# Side-chain swaps in a minibinder against a peptidase S74 domain-containing protein

The target was a peptidase S74 domain-containing protein.

Target sequence: MSIINQNNVTLYSNNEPMSATVFNRPLQQIINEVNAYVPPESGSTYSAGDGLSLTGTTFAVNGTVVRTTGNFTVNGAFTFSQIVTGAGFNSTSDIRLKDRVEEVDATLYNTDSIKLCEWIWRDHECVPEHLRGVYDSGVIADEVLKVFPSCVSVNDFGYKTVDYGKLAVHLILSRKE

Starting binder sequence: FKYKPDPNIKYGSPAPKEIIDDMLADFMEMLEKLDASGVTDEEEQKKIISAGILKIIDKVNKKLEALN

This is the structural model for those sequences.
């Protein structure tokens, strides 16, 4: 297929009187067609979606994306289905962020009702795959809930979880010795 | 031959300018050959120029295709 459509170029017809205007008509029409031609690649563009930036032809992730280096604040909850290993884990505990701070009588807690137990993890979709069938030990969340409810949360699947770090502080400081 | 090219040329990108200049050069060459041929009949001249313009269109189309 021709790019210049010959129907857009008016050649000289029989008995049409020649003049400078008529002579130059097809030349101007060809020039107009060339100037109007848009190559097939023109008009294709890319844009950056959420979480990306585009400068020229270079994509990058923007500051809302967590990467393996840098300091990041995550305002949402994370769930980790595998062991997390790190140099440390800190909880916010500054007194300036607390109201009505009072000491408690730790002898009022029935800590003997929280037993050290052993189990084998059930073959169940809500148990991490590497734990299924594995022997383990610890505490039962319902027993903790009765004594230290602030140490127990419910995950998105409706199962109870225990903050073992918080529980350890409570158990240690509530001991009689 | 008593007429000469006098179109209003508007250039777009660099590629259109080169293609337009080559087209005009080919057209001038055709007119020089027409002058040398000795053909003076206006209707016969129009036939020769029209045939040349069709060849020029084909050549311009090939150059436009090369732009991708």
């Amino acid at each position: 297929m021709s790019i210049i459509n010959q129907n857009n170029v008016t050649l000289y017809s029989n008995n049409e009187p020649m003049s400078a205007t008529v002579f130059n008509r097809p030349l101007q029409q060809i020039i107009n067609e060339v100037n109007a031609y848009v190559p097939p690649e023109s008009g294709s563009t890319y844009s950056a979606g959420d979480g990306l930036s585009l400068t020229g032809t270079t994509f990058a992730v923007n500051g809302t994306v967590v990467r393996t280096t840098g300091n990041f604040t995550v305002n949402g909850a994370f769930t980790f289905s595998q062991i997390v290993t790190g140099a440390g884990f800190n909880s916010t505990s500054d007194i300036r962020l607390k109201d009505r701070v009072e000491e408690v009588d730790a002898t009022l807690y029935n800590t003997d009702s929280i037993k050290l137990c052993e189990w084998i993890w059930r073959d169940h979709e809500c148990v991490p795959e590497h734990l299924r069938g594995v022997y383990d030990s610890g505490v039962i969340a319902d027993e903790v809930l009765k004594v230290f409810p602030s140490c127990v949360s419910v995950n998105d699947f409706g199962y109870k979880t225990v903050d073992y770090g918080k529980l350890a502080v409570h158990l240690i400081l509530s001991r009689k010795e | 031959f008593k007429y000469k090219p006098d179109p209003n040329i508007k250039y777009g990108s660099p590629a259109p300018k080169e293609i337009i200049d080559d087209m005009l050069a080919d057209f001038m060459e055709m007119l020089e050959k027409l002058d040398a041929s000795g053909v003076t009949d206006e209707e016969e001249q129009k036939k020769i120029i029209s045939a040349g313009i069709l060849k020029i269109i084909d050549k311009v189309n090939k150059k436009l295709e090369a732009l991708n």

All structures and effects on binding here are computed predictions, not measurements.

## Round 1: Asp6→Glu/Leu54→Tyr

With Asp6→Glu/Leu54→Tyr in place, the binder was predicted to bind about as well as the starting design, which was retained. Loop position 6 hydrogen-bonded to target Asn24 through its backbone, whichever acid it carried. In helix 2, tyrosine lay against target Gln6 and Leu11 as leucine had, finding no new partner.

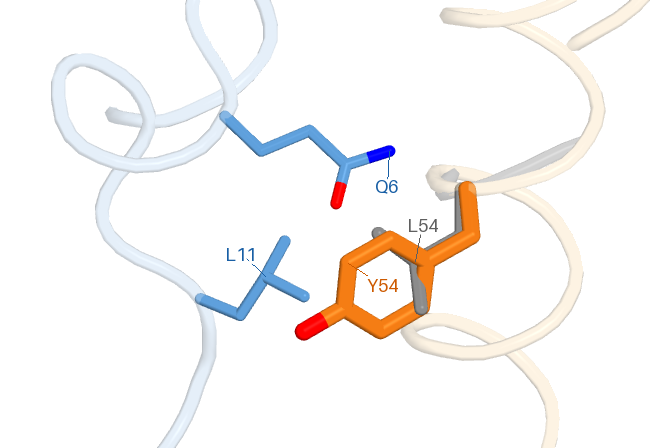
Leu54→Tyr beside target Gln6 and Leu11, with the old side chain gray, the new one orange and target residues blue. Here and below, any dashes link polar atoms that lie close in one sampled model; the discussion ignores those that don't recur across predictions.

## Round 2: Glu43→Arg/Leu67→Phe

Glu43→Arg/Leu67→Phe left the predicted hold on the target about as it was, and neither helix 2 swap was kept. Arg43 still touched target Asn14 but lacked glutamate's hydrogen bond to the Asn15 backbone, while Phe67 lost leucine's contact with target Tyr37. The contacts did not explain why these losses cost so little.

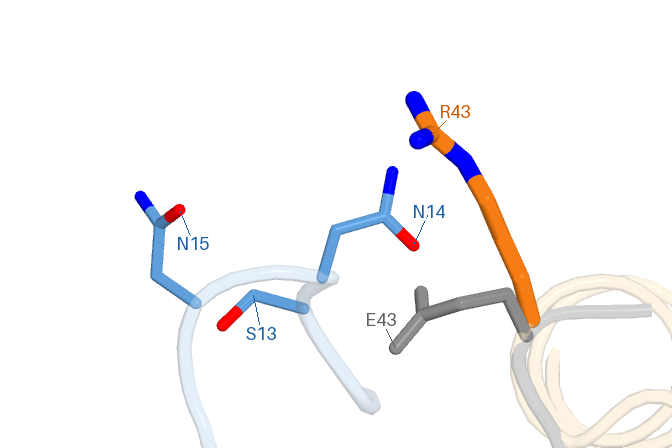
Glu43→Arg beside target Ser13, Asn14 and Asn15.

## Round 3: Phe1→Met/Tyr3→Trp

When Phe1→Met/Tyr3→Trp was applied, predicted binding went up, making this the best design so far. In the binder's opening loop, Met1 took over the contact with target Phe23. Trp3 covered target Met18, Ser19, Ala20 and Phe23 as tyrosine had, though without its hydrogen bond to the Met18 backbone. The broader ring may have suited this patch, but either swap could have been responsible.

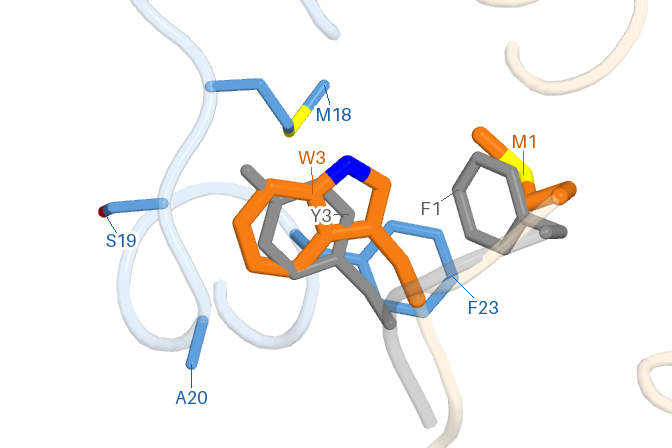
Tyr3→Trp and Phe1→Met with target Met18, Ser19, Ala20 and Phe23.

## Round 4: Pro5→Leu/Ile9→Val/Ser50→Glu

Carrying Pro5→Leu/Ile9→Val/Ser50→Glu, the binder was predicted to bind far worse than the best design so far. Loop positions 5 and 9 let go of target Leu27 and Ile31, respectively, and binder Met1 and Trp3 also lost contacts. In helix 2, Glu50 preserved serine's interactions, so the trouble probably lay in a loosened loop.

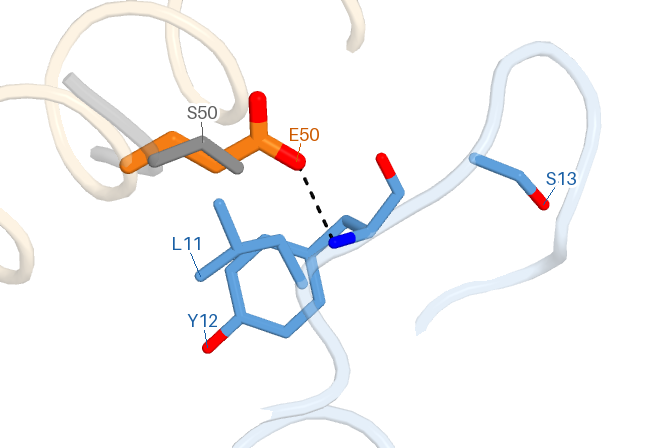
Ser50→Glu near target Leu11, Tyr12 and Ser13.

## Round 5: Lys10→Tyr/Leu64→Phe

Lys10→Tyr/Leu64→Phe left the modelled grip essentially unchanged and was not adopted. Loop position 10 only grazed the target with either residue. In helix 2, Phe64 retained leucine's contacts with target Ile3 and Tyr37 but not Ile4 and Val34. Gains elsewhere, including binder Glu42 meeting target Met18, may have compensated.

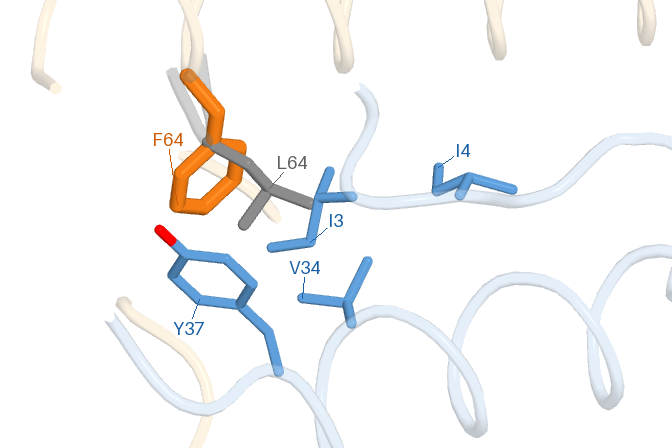
Leu64→Phe among target Ile3, Ile4, Val34 and Tyr37.

## Round 6: Ile49→Pro/Leu64→Gln

Once Ile49→Pro/Leu64→Gln was introduced, computed binding fell. Pro49 still met target Tyr12 and also reached Phe23, but proline lacks the amide hydrogen a helix relies on and may have strained helix 2. Gln64 stayed against target Ile3 and Tyr37 while losing Ile4 and Val34, so it too may have contributed.

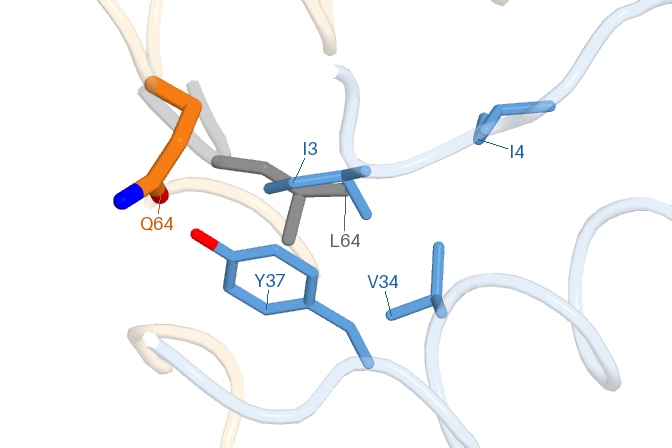
Leu64→Gln among target Ile3, Ile4, Val34 and Tyr37.

## Round 7: Asp6→Ala/Pro16→Lys

With Asp6→Ala/Pro16→Lys, the binder was expected to bind better, and both swaps were carried forward. In helix 1, Pro16 had only brushed target Val34. Lys16 lay along target Val34 and Asn35 and hydrogen-bonded to their backbones and that of Tyr37. A target helix ends there, and its exposed carbonyls should welcome a positive amine. This seemed the likelier source of the gain, since Ala6 simply maintained the backbone bond to target Asn24, but the swaps were not tested separately.

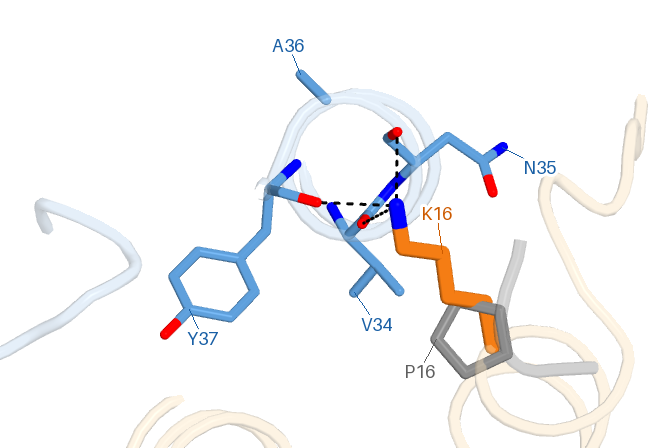
Pro16→Lys beside target Val34, Asn35, Ala36 and Tyr37.

## Round 8: Glu43→Ile/Ile49→Lys

Glu43→Ile/Ile49→Lys left the predicted hold level with the best design so far, which stood. Ile43 touched target Asn14 but could not form glutamate's hydrogen bond to the Asn15 backbone. Lys49 remained against target Tyr12, its long hydrocarbon stem perhaps standing in for isoleucine.

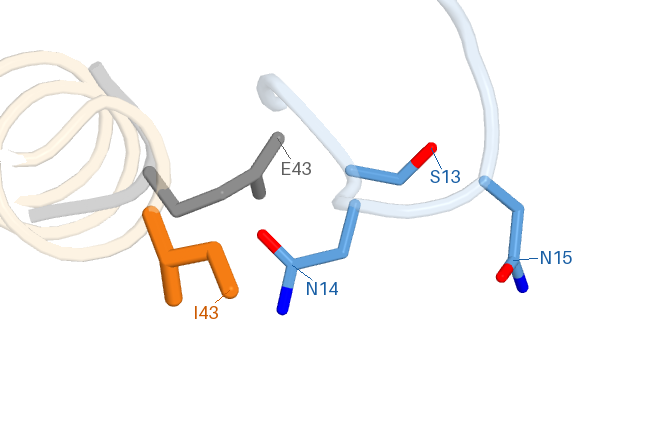
Glu43→Ile beside target Ser13, Asn14 and Asn15.

## Round 9: Ile9→Tyr/Val60→Phe

Applying Ile9→Tyr/Val60→Phe lowered predicted binding. Tyr9 made fuller contact with target Ile31 than isoleucine had. In helix 2, however, Phe60 only skimmed target Ile4, where valine had nestled, and binder Asn61 lost its packing against target Ile3. The ring may have been too bulky for this spot.

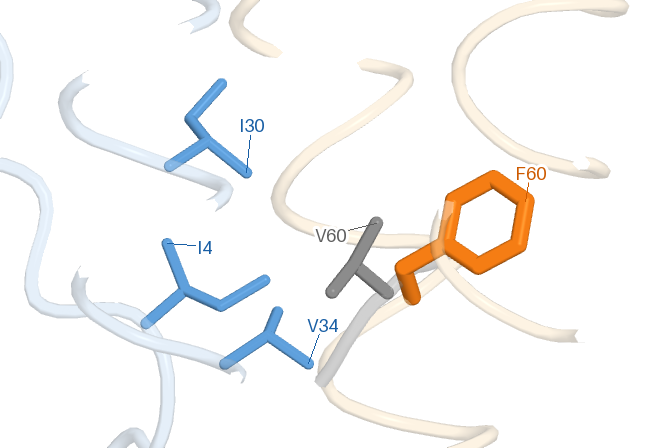
Val60→Phe near target Ile4, Ile30 and Val34.

## Round 10: Lys4→Ser/Ala36→Glu/Leu64→Glu

With Lys4→Ser/Ala36→Glu/Leu64→Glu in place, modelled binding improved, and this became the best design so far. Glu64 gave up target Ile4 and Val34, stayed against Ile3 and Tyr37, and added a hydrogen bond to Tyr37, whose hydroxyl is a natural partner for a carboxylate. Before and after, binder position 4 hardly met the target and position 36, in helix 1, made no lasting contact. All three swaps made the binder more negative, so charge may also have mattered.

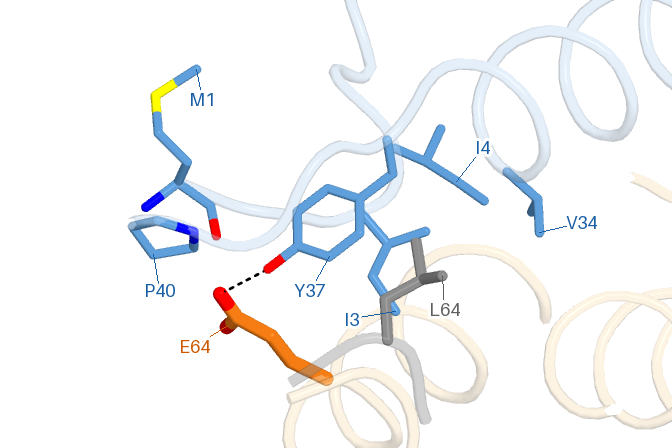
Leu64→Glu with target Ile3, Ile4, Val34 and Tyr37.

## Round 11: Ile20→Leu/Glu64→Leu

Ile20→Leu/Glu64→Leu left the computed hold looser. In helix 1, Leu20 met target Ile31 and Val34 just as isoleucine had. Leu64 recovered target Ile4 and Val34 but forfeited the hydrogen bond to Tyr37. This suggested that the polar bond outweighed the extra nonpolar contact, although the altered shape at position 20 could share the blame.

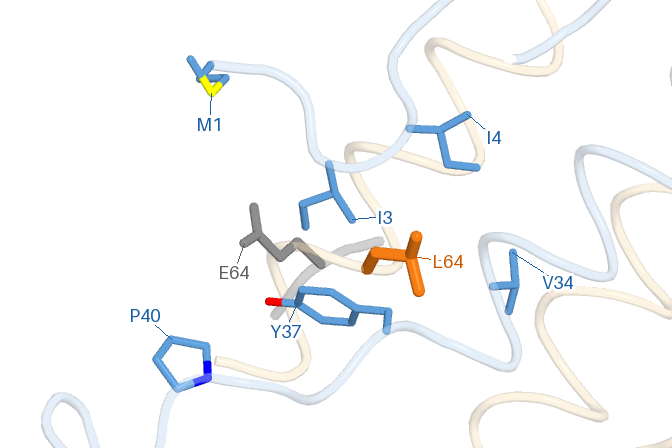
Glu64→Leu with target Ile3, Ile4, Val34 and Tyr37.

## Round 12: Ala6→Met/Tyr11→Ser/Glu64→Phe

When Ala6→Met/Tyr11→Ser/Glu64→Phe was applied, predicted binding dropped sharply. In the loop, Met6 lost the backbone bond to target Asn24, and Ser11 lost tyrosine's faint contact with target Asn35. Phe64 touched target Ile3 and Tyr37 without glutamate's hydrogen bond. Because phenylalanine had been tolerated there in round 5, the loop swaps probably deepened the fall.

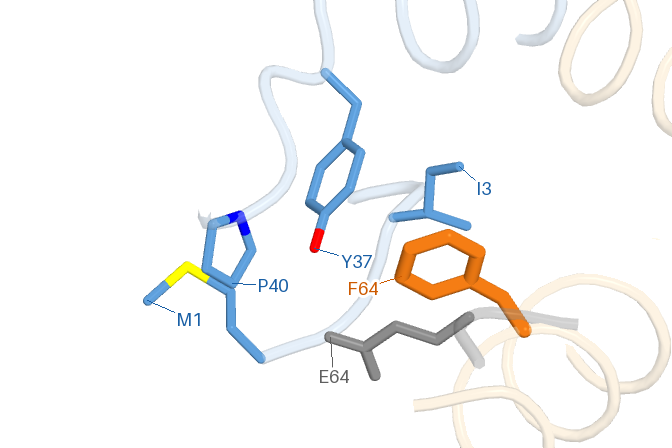
Glu64→Phe with target Met1, Ile3, Tyr37 and Pro40.

## Round 13: Pro5→Met/Glu43→Thr

Bearing Pro5→Met/Glu43→Thr, the binder was predicted to bind about the same, and the pair was set aside. Met5 kept proline's contact with target Leu27, though not Phe23, unlike the leucine of round 4, which held neither. Thr43, like the glutamate it replaced, made only glancing contact around target Asn14.

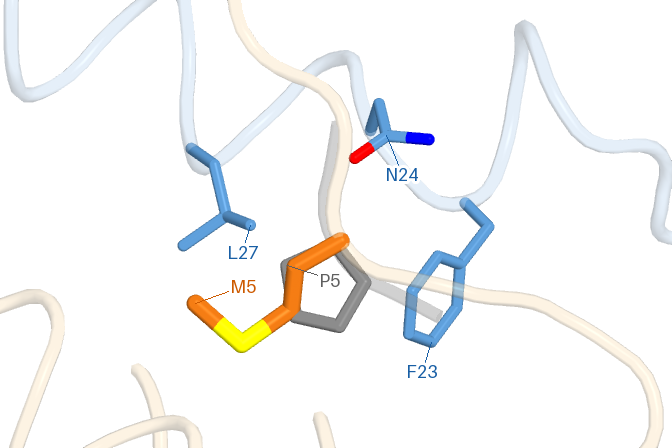
Pro5→Met beside target Phe23, Asn24 and Leu27.

## Round 14: Trp3→Tyr/Phe27→His/Ser50→Asn

Trp3→Tyr/Phe27→His/Ser50→Asn left the expected grip much as it was and was not kept. Tyr3 regained its hydrogen bond to the backbone of target Met18. In helix 1, the more polar His27 held target Leu27 but lost Phe23, while Asn50 added contact with target Tyr12 to serine's interactions. Gains and losses may have cancelled.

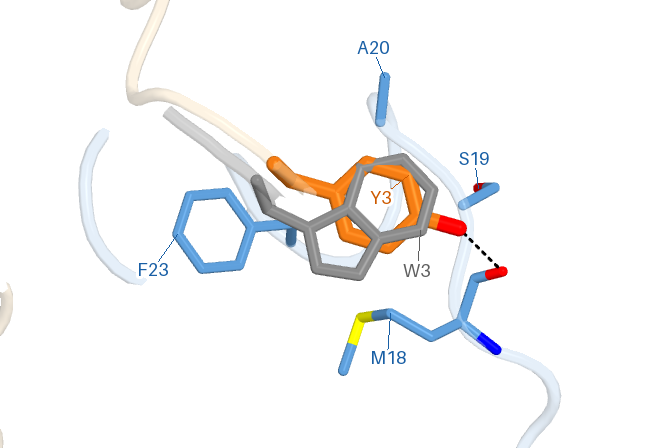
Trp3→Tyr against target Met18, Ser19, Ala20 and Phe23.

## Round 15: Asn8→Lys/Val60→Thr

After Asn8→Lys/Val60→Thr, computed binding stayed roughly flat, and the best design so far remained. Loop position 8 bonded to target Gln28 through its backbone, which lysine also supplied. Thr60 lost target Ile3 but kept Ile4, perhaps because it shares valine's compact, branched shape.

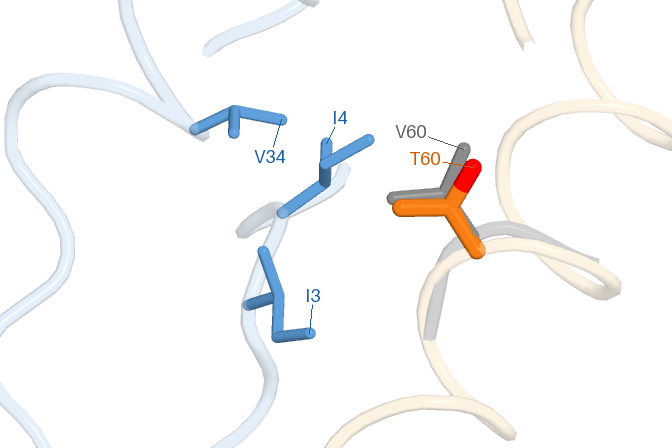
Val60→Thr near target Ile3, Ile4 and Val34.

## Round 16: Ser4→Thr/Lys16→Arg/Ile20→Met

With Ser4→Thr/Lys16→Arg/Ile20→Met, the binder was predicted to bind worse. Arg16 preserved the hydrogen bonds to the backbones of target Val34 and Tyr37 but lost Asn35, as did binder Gly12. Met20 reached beyond target Ile31 and Val34 to Asn35, while Thr4 remained marginal. Either arginine's broad head or the longer methionine may have disturbed the bonding around target Asn35.

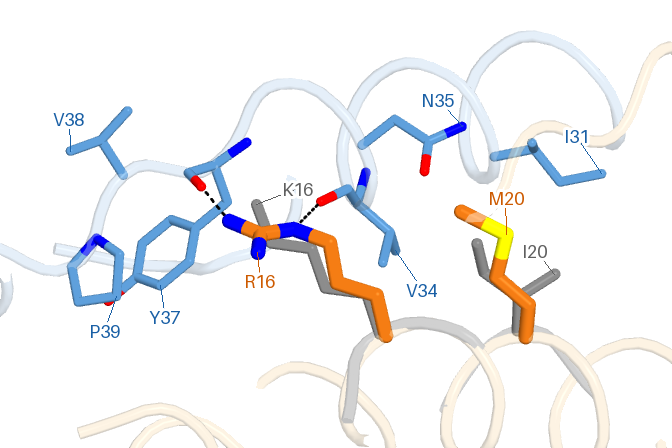
Lys16→Arg and Ile20→Met near target Ile31, Val34, Asn35 and Tyr37, with the old binder laid onto the new pose.

## What this target wants from a binder

The overall best design came from round 10 and was predicted to bind far better than the start. It carried Phe1→Met/Tyr3→Trp/Lys4→Ser/Asp6→Ala/Pro16→Lys/Ala36→Glu/Leu64→Glu.

Final binder sequence: MKWSPAPNIKYGSPAKKEIIDDMLADFMEMLEKLDESGVTDEEEQKKIISAGILKIIDKVNKKEEALN

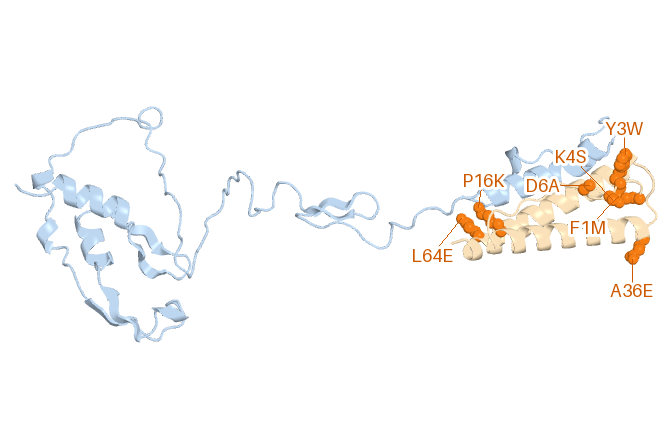
The final complex, with the target pale blue, the binder pale orange and side chains that differ from the start as orange spheres.

The predictions favored a nonpolar core. Binder Ile19, Ile20, Met23, Phe27 and Leu31 covered the target's helical face from Phe23 to Val34, while binder Ile49, Ile53, Leu54, Ile57 and Val60 met a surface including target Ile4, Leu11 and Tyr12. In the binder's loop, they favored an aromatic ring at 3, a residue at 5 that stayed on the target, and backbone bonds from 6 and 8 to target Asn24 and Gln28.

At the rim, the predictions favored lysine at 16 for the end of the target helix and glutamate at 64 for target Tyr37, although neither was tested alone. Binder position 43 tolerated varied side chains. They disfavored combinations that loosened the loop, put proline within helix 2, placed a bulky ring at 60, or sacrificed the hydrogen bonds made by Lys16 and Glu64.